Researcher: A tryptophan lies among the strands of this site on Immunity protein 53, from Bacteroidota, with other aromatic rings and acidic side chains around it. The binder is an 81-residue minibinder.

Target: MMESTINIEWFKNEFSSKLSGYELEYKFFNEGDFGSLNQIEFNSKKRGGNIDFWGLGWTGIFVWDYETEEQLLNVLLEPHQEKEKEQAFKKLEELL

Starting binder: RKKFHLNRLKVAIENTEQALKDINAKKDKSPLDKEIKKRGEELLADLQKSYELLKKNEGDYGIIAHYLSKAKLYVYVWNHQ

Structure prediction before any mutation:
């Protein structure tokens, strides 16, 4: 199975600067059913969310808006869905 | 923040309970089915504990986010097995 190029290292090097208006918290959770989890929680006064990079290649993105109380983005992507991961991060960037 | 996470936990608990109900209804459980059941039961307990702690203004939002992410993936994988 081809490994995803969209991962925690890519996020730190290529994407994280786009979240400059947010407070970021990097968290790591040890071995679980789907491998380890590298999670980035981001928050501002208006919006918050989390980005999940699972050790087995699953990627999650969740964004909410505190003012409207609505979910703005909620995706879970399988290890092989590289194109969809790219599109999901483009959509995330548009919401920032 | 508390209101949104309480609602997220409630939904995750309901979804995990439904997944467990579905696997418990299977007449012939494989060794994999039994492992999936065990992991679901552990996750459900963690979610319930997190819900009760958050109601008391206790708990850690990072840990809650972790369990919510596990629940999302657990339910997804069960539905697509």
């Amino acid at each position: 199975m081809m490994e995803s190029t969209i991962n925690i290292e890519w996020f730190k090097n290529e994407f994280s600067s786009k979240l400059s208006g947010y407070e970021l918290e990097y968290k790591f959770f040890n071995e679980g059913d789907f491998g380890s989890l590298n999670q980035i929680e981001f928050n501002s006064k208006k919006r918050g969310g989390n980005i999940d990079f699972w050790g087995l290649g699953w990627t999650g993105i969740f964004v909410w808006d505190y003012e409207t109380e609505e979910q703005l983005l909620n995706v879970l992507l399988e290890p092989h869905q590289e194109k969809e991961k790219e599109q999901a991060f483009k959509k995330l960037e548009e919401l920032l | 923040r508390k209101k949104f996470h309480l609602n997220r936990l409630k939904v995750a608990i309901e979804n995990t309970e439904q997944a467990l109900k579905d696997i418990n209804a299977k007449k012939d459980k494989s060794p994999l089915d039994k492992e999936i059941k065990k992991r679901g039961e552990e996750l459900l307990a963690d979610l319930q504990k997190s819900y009760e702690l958050l109601k008391k203004n206790e708990g850690d939002y990072g840990i809650i986010a972790h369990y919510l992410s596990k629940a999302k993936l657990y339910v997804y994988v069960w539905n697509h097995q």

Modeller: That is target W54, which faces the binder's third helix. All structures and outcomes here are computed rather than measured, so read each binding effect as a prediction.

Researcher: The starting binder is our first working design. How would the substitution L73P change its engagement with the target?

Modeller: It weakens predicted engagement. Binder L73, in helix 3, nestles among target F34, W54, W58 and L76, whereas the variant cannot be placed reliably. Proline probably fills less of that hydrophobic patch and disturbs the helix. Leucine stays.

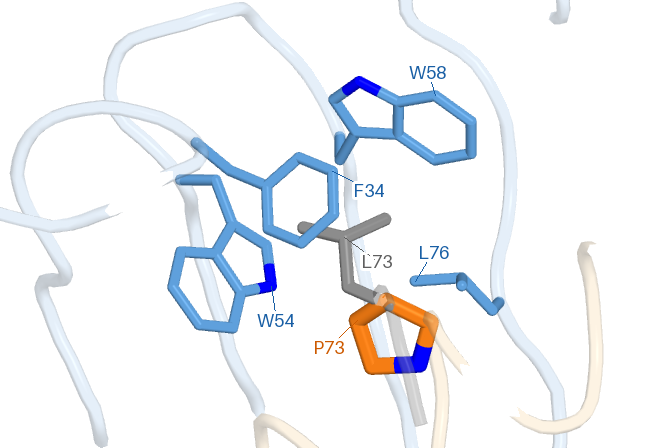
Binder L73P, with the old side chain gray, the new one orange, and target F34, W54, W58 and L76 blue. Each close-up shows one of several predicted models, with close polar atoms joined by dashes; the discussion ignores those that don't recur across predictions.

Researcher: Does R1A with F4N confer improved recognition of the target?

Modeller: No, predicted recognition worsens, and both are dropped. Binder R1, in a loop, grazes target Y66, while F4 in helix 1 rests against target E69. The variant's binding position is uncertain. Losing the ring's nonpolar surface may matter, but the substitutions cannot be separated.

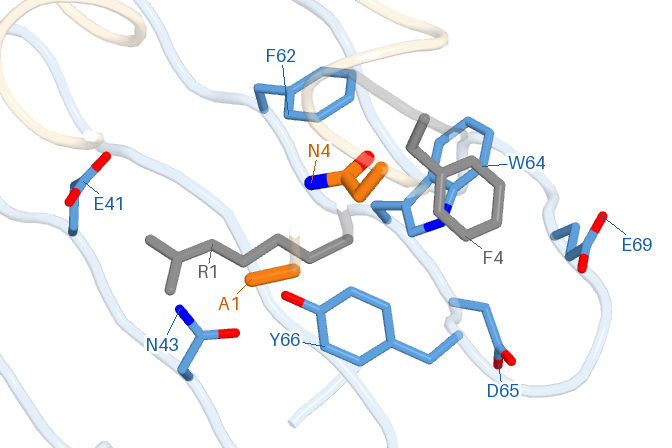
Binder F4N and R1A, with target residues including W64, Y66 and E69.

Researcher: Rate R1K, R39E and Y74N together as positive, negative or null for predicted affinity.

Modeller: Null, most likely, so none is kept. Binder K1 and N74 make fuller contact with target Y66 and F34, respectively. In helix 2, R39E turns a salt bridge with target D33 into a meeting of like charges. Either the bridge contributes little or the gains offset its loss.

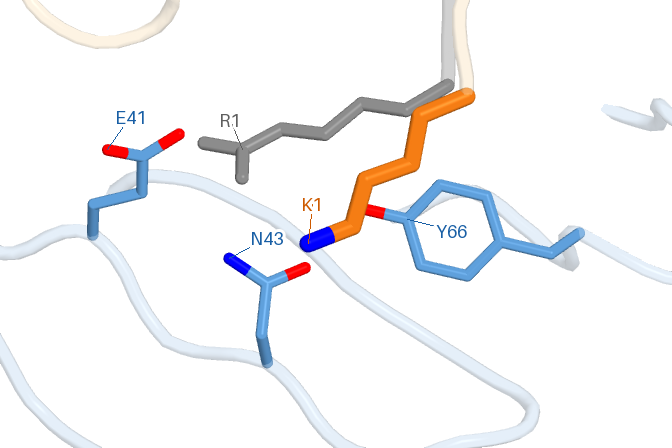
Binder R1K, with target E41, N43 and Y66.

Researcher: How would H66F, L73R and Y76L change engagement?

Modeller: They greatly weaken modelled engagement and are discarded. These helix 3 positions span the site: binder H66 meets target F29 and L37, binder L73 occupies the hydrophobic patch, and binder Y76 hydrogen-bonds to target E78. No dependable arrangement emerges for the variant. Burying arginine's charge is one plausible cause.

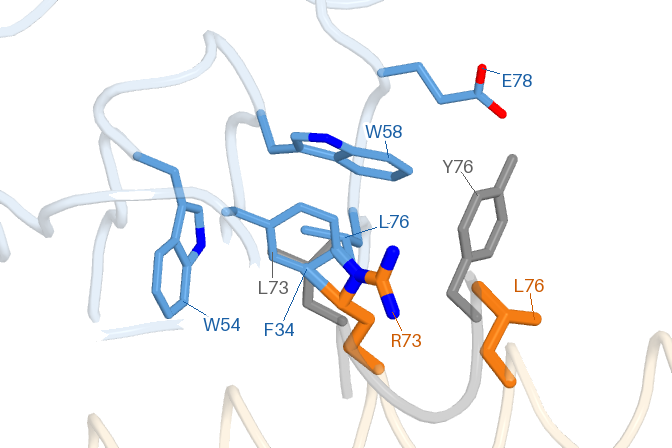
Binder L73R and Y76L, with target F34, W54, W58, L76 and E78.

Researcher: Does F4L with A65N improve recognition?

Modeller: Yes, predicted recognition improves, and both enter the working design. Binder position 4 shifts from target E69 to W64, a more natural partner for a nonpolar side chain. Binder N65, in helix 3, skims target Q39, E41 and N50, where alanine brushes only Q39. Either could help, although binder D60 loses its salt bridge with target K27.

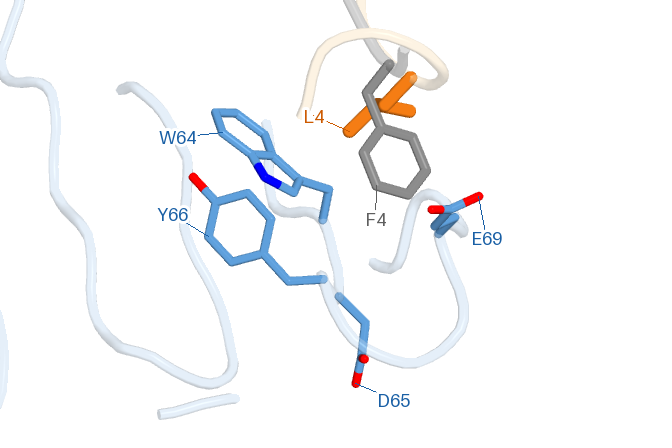
Binder F4L, with target W64, D65, Y66 and E69.

Researcher: How do you rate K72R for predicted affinity?

Modeller: Null, most likely, so lysine stays. Binder K72, in helix 3, hydrogen-bonds to target N74 and the V75 backbone, and lies against L76. Arginine gives up the backbone bond but reaches target F62, apparently an even trade between long, positive side chains.

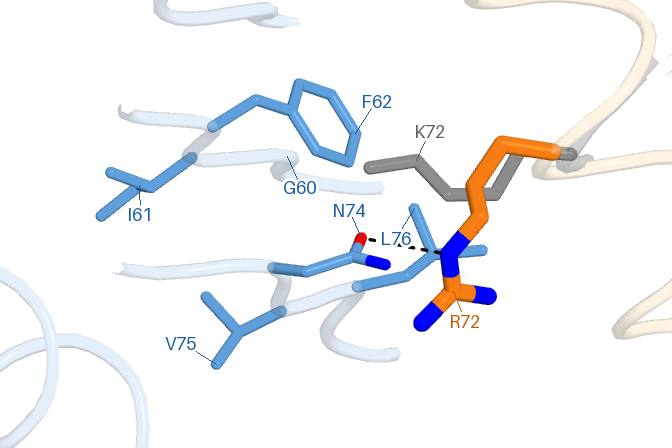
Binder K72R, with target residues including F62, N74, V75 and L76.

Researcher: What would K70Y and K72Y do to engagement?

Modeller: They leave predicted engagement about the same, and neither is kept. In helix 3, binder Y70 retains lysine's contact with target W54, adds F34 and hydrogen-bonds to D33. Binder Y72 touches target F62 and L76 but forfeits lysine's hydrogen bonds. A gain and a loss may be cancelling.

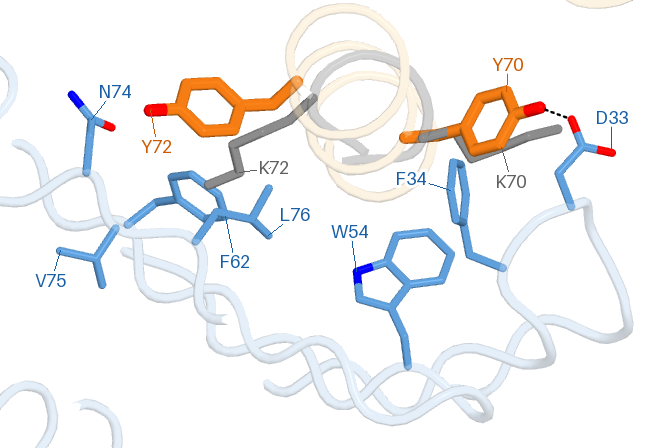
Binder K72Y and K70Y, with target residues including D33, F34, W54, F62 and L76.

Researcher: Does S69Y with K72M confer improved recognition?

Modeller: No, computed recognition worsens sharply, and both are rejected. Binder S69, in helix 3, hydrogen-bonds to target Q39 and D52. Tyrosine may be too large there, and methionine cannot reproduce lysine's hydrogen bonds. Without a trustworthy placement for the variant, these explanations remain inferences.

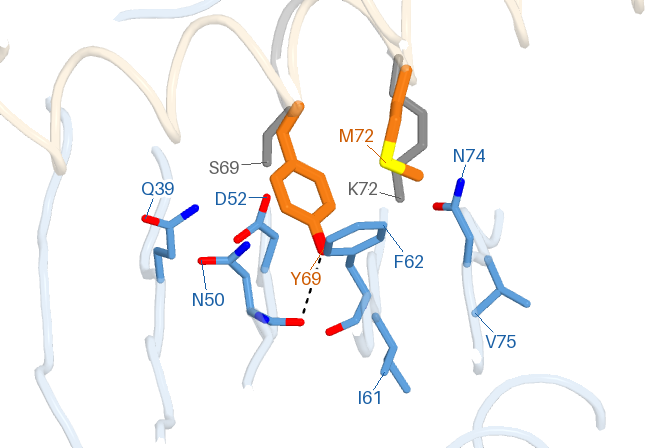
Binder S69Y and K72M, with target residues including Q39, D52, N74 and V75.

Researcher: Rate N7Y with H66Y for expected affinity.

Modeller: Positive, most likely, and both carry forward. In the working design, binder H66 rests only against target F29, while tyrosine also reaches L37. The larger ring plausibly covers that nonpolar pair better. Binder position 7, in helix 1, has no persistent target contact either way, though an indirect contribution is possible.

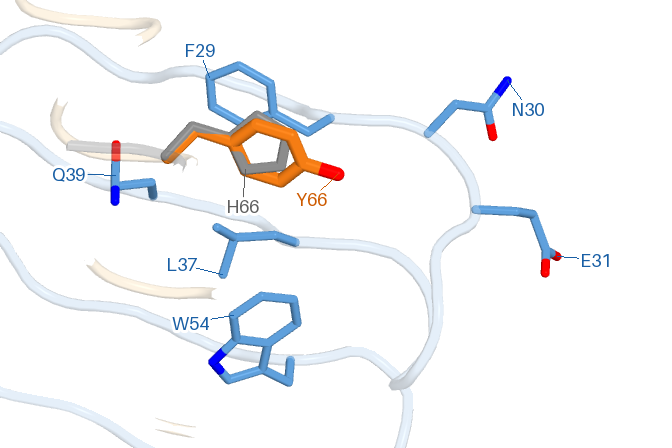
Binder H66Y, with target residues including F29, L37 and W54.

Researcher: How would R39H with L73P change engagement?

Modeller: Predicted engagement becomes much weaker, so neither stays. Binder H39 replaces the salt bridge to target D33 with a hydrogen bond. Binder P73 still touches target F34 and W54 but loses W58 and L76. Proline is the likelier cause, since it is also unfavorable alone.

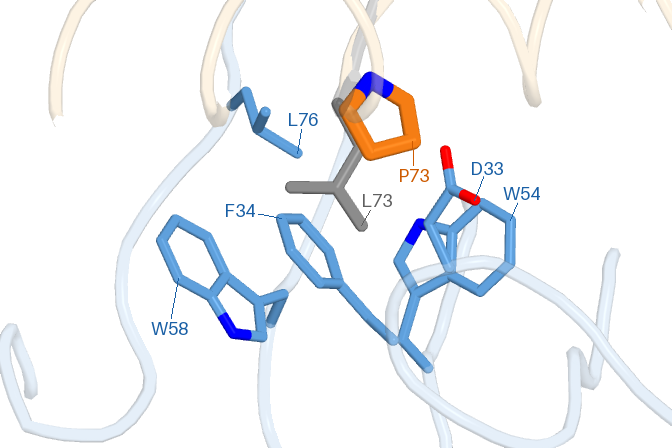
Binder L73P, with target D33, F34, W54, W58 and L76.

Researcher: Do R39N and Y66M improve recognition?

Modeller: No, modelled recognition is essentially unaffected, and the working design stands. Binder N39 hydrogen-bonds to target D33 in place of the salt bridge. Binder M66 keeps target F29 but loses L37. This suggests that a neutral polar group can serve at 39, and a sizeable nonpolar one at 66.

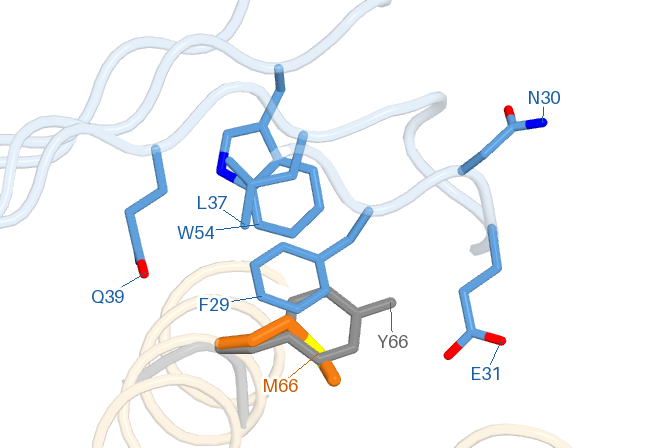
Binder Y66M, with target residues including F29, L37 and W54.

Researcher: Are R8H and K72I together positive, negative or null for predicted affinity?

Modeller: Negative, most likely, and both are dropped. In helix 1, binder R8 leans on target F62, whereas histidine only grazes Q71. Binder I72 picks up target F62 but loses the bonds to N74 and V75 and the contact with L76. Shorter reach at either position could be responsible.

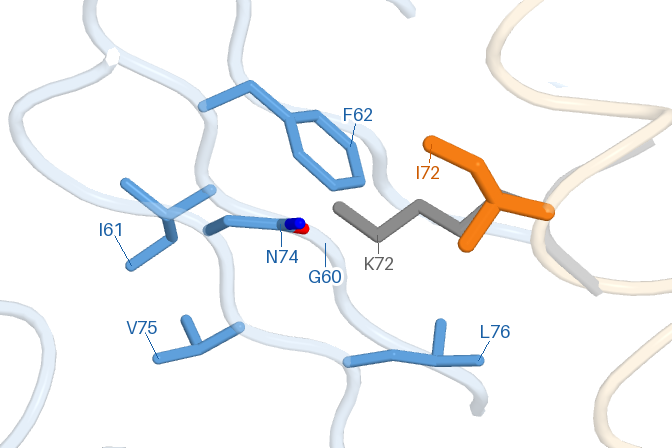
Binder K72I, with target residues including F62, N74, V75 and L76.

Researcher: How would R39S, Y61D and K70Y alter engagement?

Modeller: They strengthen predicted engagement, and all join the working design. Binder K70 only brushes target W54 here, while tyrosine lies against G32, D33, F34 and W54, hydrogen-bonding to D33's side chain and backbone. A ring with a hydroxyl seems suited to that aromatic and acidic surface, though it is not isolated as the cause. Binder S39 trades the salt bridge for a hydrogen bond to target D33, and position 61, in helix 3, remains peripheral.

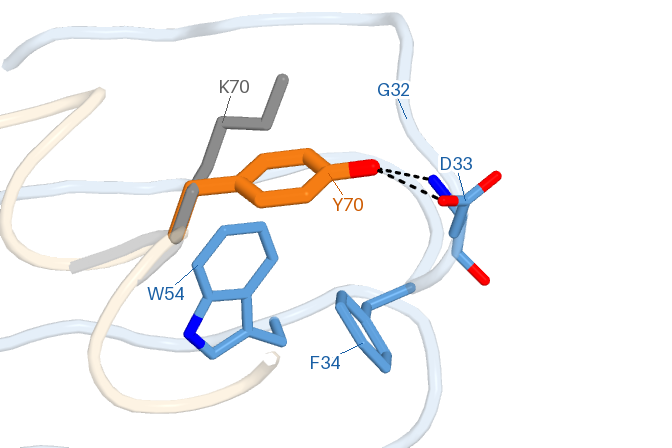
Binder K70Y, with target G32, D33, F34 and W54.

Researcher: Does D61R with Y76I confer improved recognition?

Modeller: No, predicted recognition worsens, so neither is retained. Binder R61 turns a glancing contact with target E41 into a salt bridge. Binder I76, however, keeps only target L76, losing W58 and the hydrogen bond to E78. Tyrosine's contacts may be worth more than the new bridge.

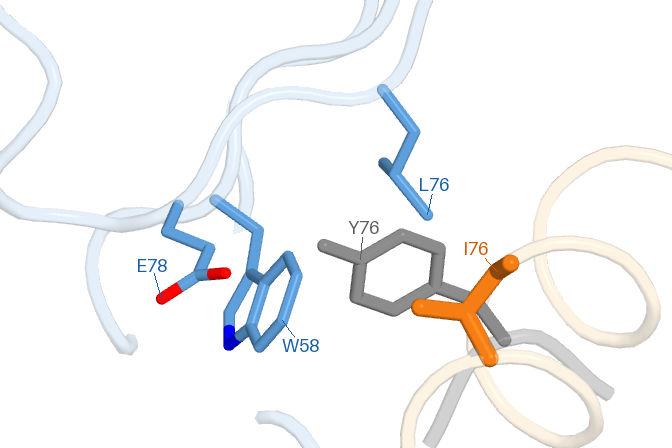
Binder Y76I, with target W58, L76 and E78.

Researcher: Rate R1K, I63V and Y66E for computed affinity.

Modeller: Strongly negative, most likely, and none is kept. Binder Y66 here touches target F29, L37 and W54 and hydrogen-bonds to the E31 backbone; glutamate retains only F29. A charge probably suits that nonpolar surface poorly. Binder positions 1 and 63 also lose contact and may share responsibility.

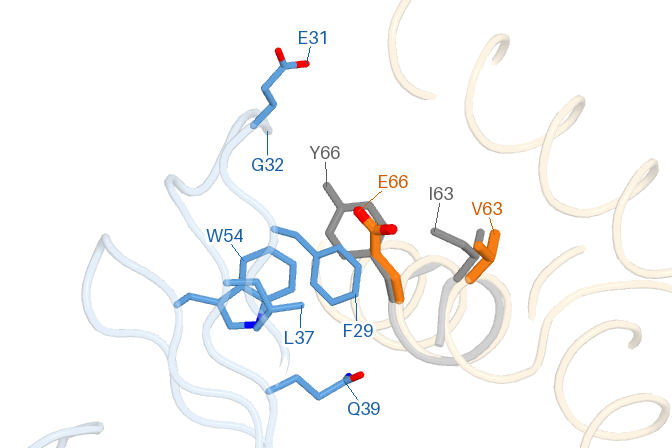
Binder Y66E and I63V, with target residues including F29, E31, L37 and W54.

Researcher: How would A19M change engagement?

Modeller: It strengthens modelled engagement and carries forward. Neither residue at this helix 1 position touches the target consistently, so direct contacts do not explain it. Elsewhere, binder G62, I63 and Y74 gain contacts with target K27, F29 and D33, respectively, while binder Y66 and Y70 shed some. Methionine may alter how the helices settle together.

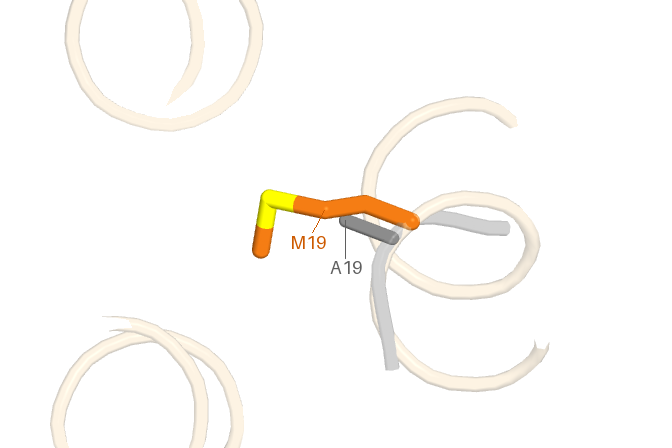
Binder A19M, with no target residue close enough to be drawn.

Researcher: Does S69N improve recognition?

Modeller: No, predicted recognition becomes far worse, so serine stays. Asparagine keeps the hydrogen bond to target D52 and the contact with W54, but loses the bond to Q39. Backbone bonds from binder G62 and N65 to the target also disappear. Even this modest enlargement may push helix 3 out of position.

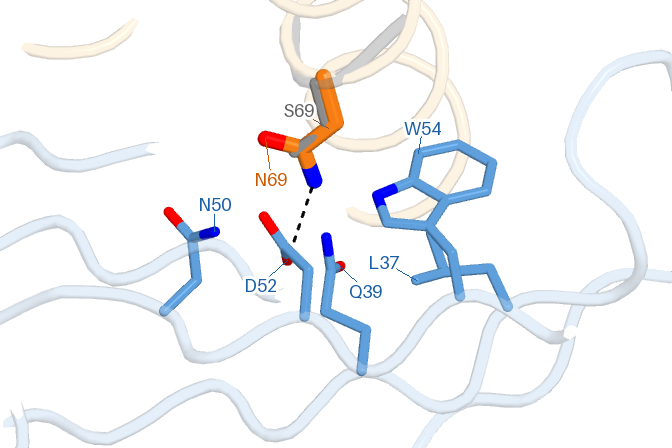
Binder S69N, with target L37, Q39, N50, D52 and W54.

Researcher: Rate S39H, Y66S and Y74I for predicted affinity.

Modeller: Very negative, most likely, and all are discarded. Binder H39 preserves the hydrogen bond to target D33, but binder S66 loses target L37. In helix 3, binder I74 gives up tyrosine's bond to target D33 and scarcely reaches F34. Removing both rings probably leaves nonpolar surface uncovered, though their separate costs are unknown.

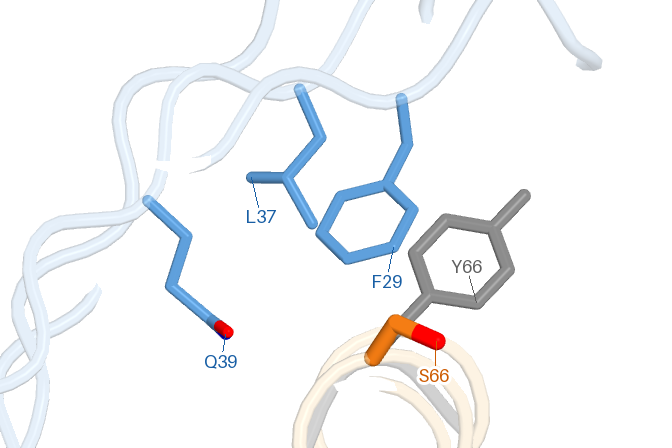
Binder Y66S, with target F29, L37 and Q39.

Researcher: How would S39H with K72R change engagement?

Modeller: They weaken predicted engagement, and neither is adopted. Binder H39 still hydrogen-bonds to target D33, while binder R72 keeps target N74 and L76 but loses the V75 backbone bond. K72R alone is about neutral in an earlier working design, where it also gains target F62. That missing compensation, or the histidine, could explain the difference.

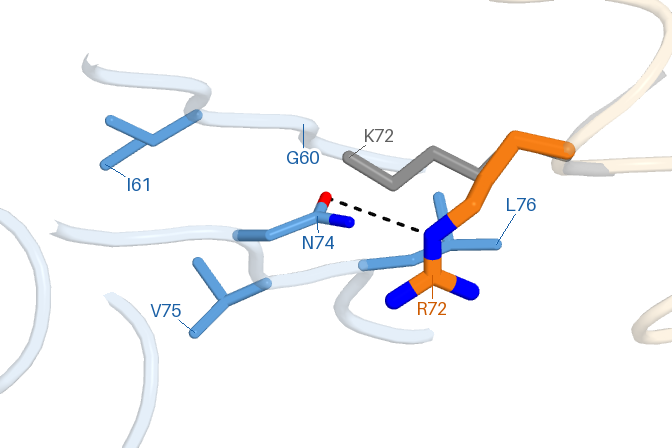
Binder K72R, with target G60, I61, N74, V75 and L76.

Researcher: Which design is best overall?

Modeller: The one carrying F4L, N7Y, A19M, R39S, Y61D, A65N, H66Y and K70Y. It is predicted to bind far better than the start, with a confidently modelled interface.

Final binder: RKKLHLYRLKVAIENTEQMLKDINAKKDKSPLDKEIKKSGEELLADLQKSYELLKKNEGDDGIINYYLSYAKLYVYVWNHQ

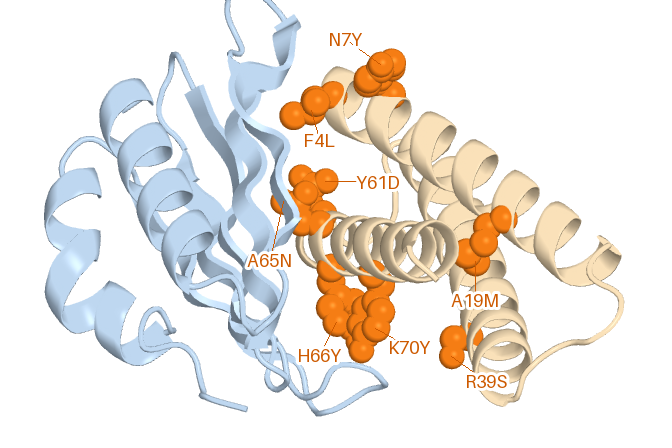
The whole final complex, with the target pale blue, the binder pale orange and side chains that differ from the start as orange spheres.

Researcher: What does this target want from a binder?

Modeller: The predictions favor an intact helix 3 with a small serine at binder 69, bonding to target Q39 and D52, and leucine at binder 73, among target F34, W54, W58 and L76. Single substitutions support both, along with methionine at binder 19, away from the interface.

Combined variants suggest a large, uncharged side chain at binder 66, against target F29, and tyrosines at binder 70, 74 and 76, whose rings meet aromatic surface while their hydroxyls reach target D33 or E78. Lysine at binder 72 suits the target strand at N74 and V75, and leucine at binder 4 suits target F62 and W64. Binder 39 appears not to need a positive charge.

The predictions argue against proline at binder 73 and extra bulk at 69. Less directly, they also discourage arginine at 73, an acidic or tiny residue at 66, and giving up the tyrosine at 76.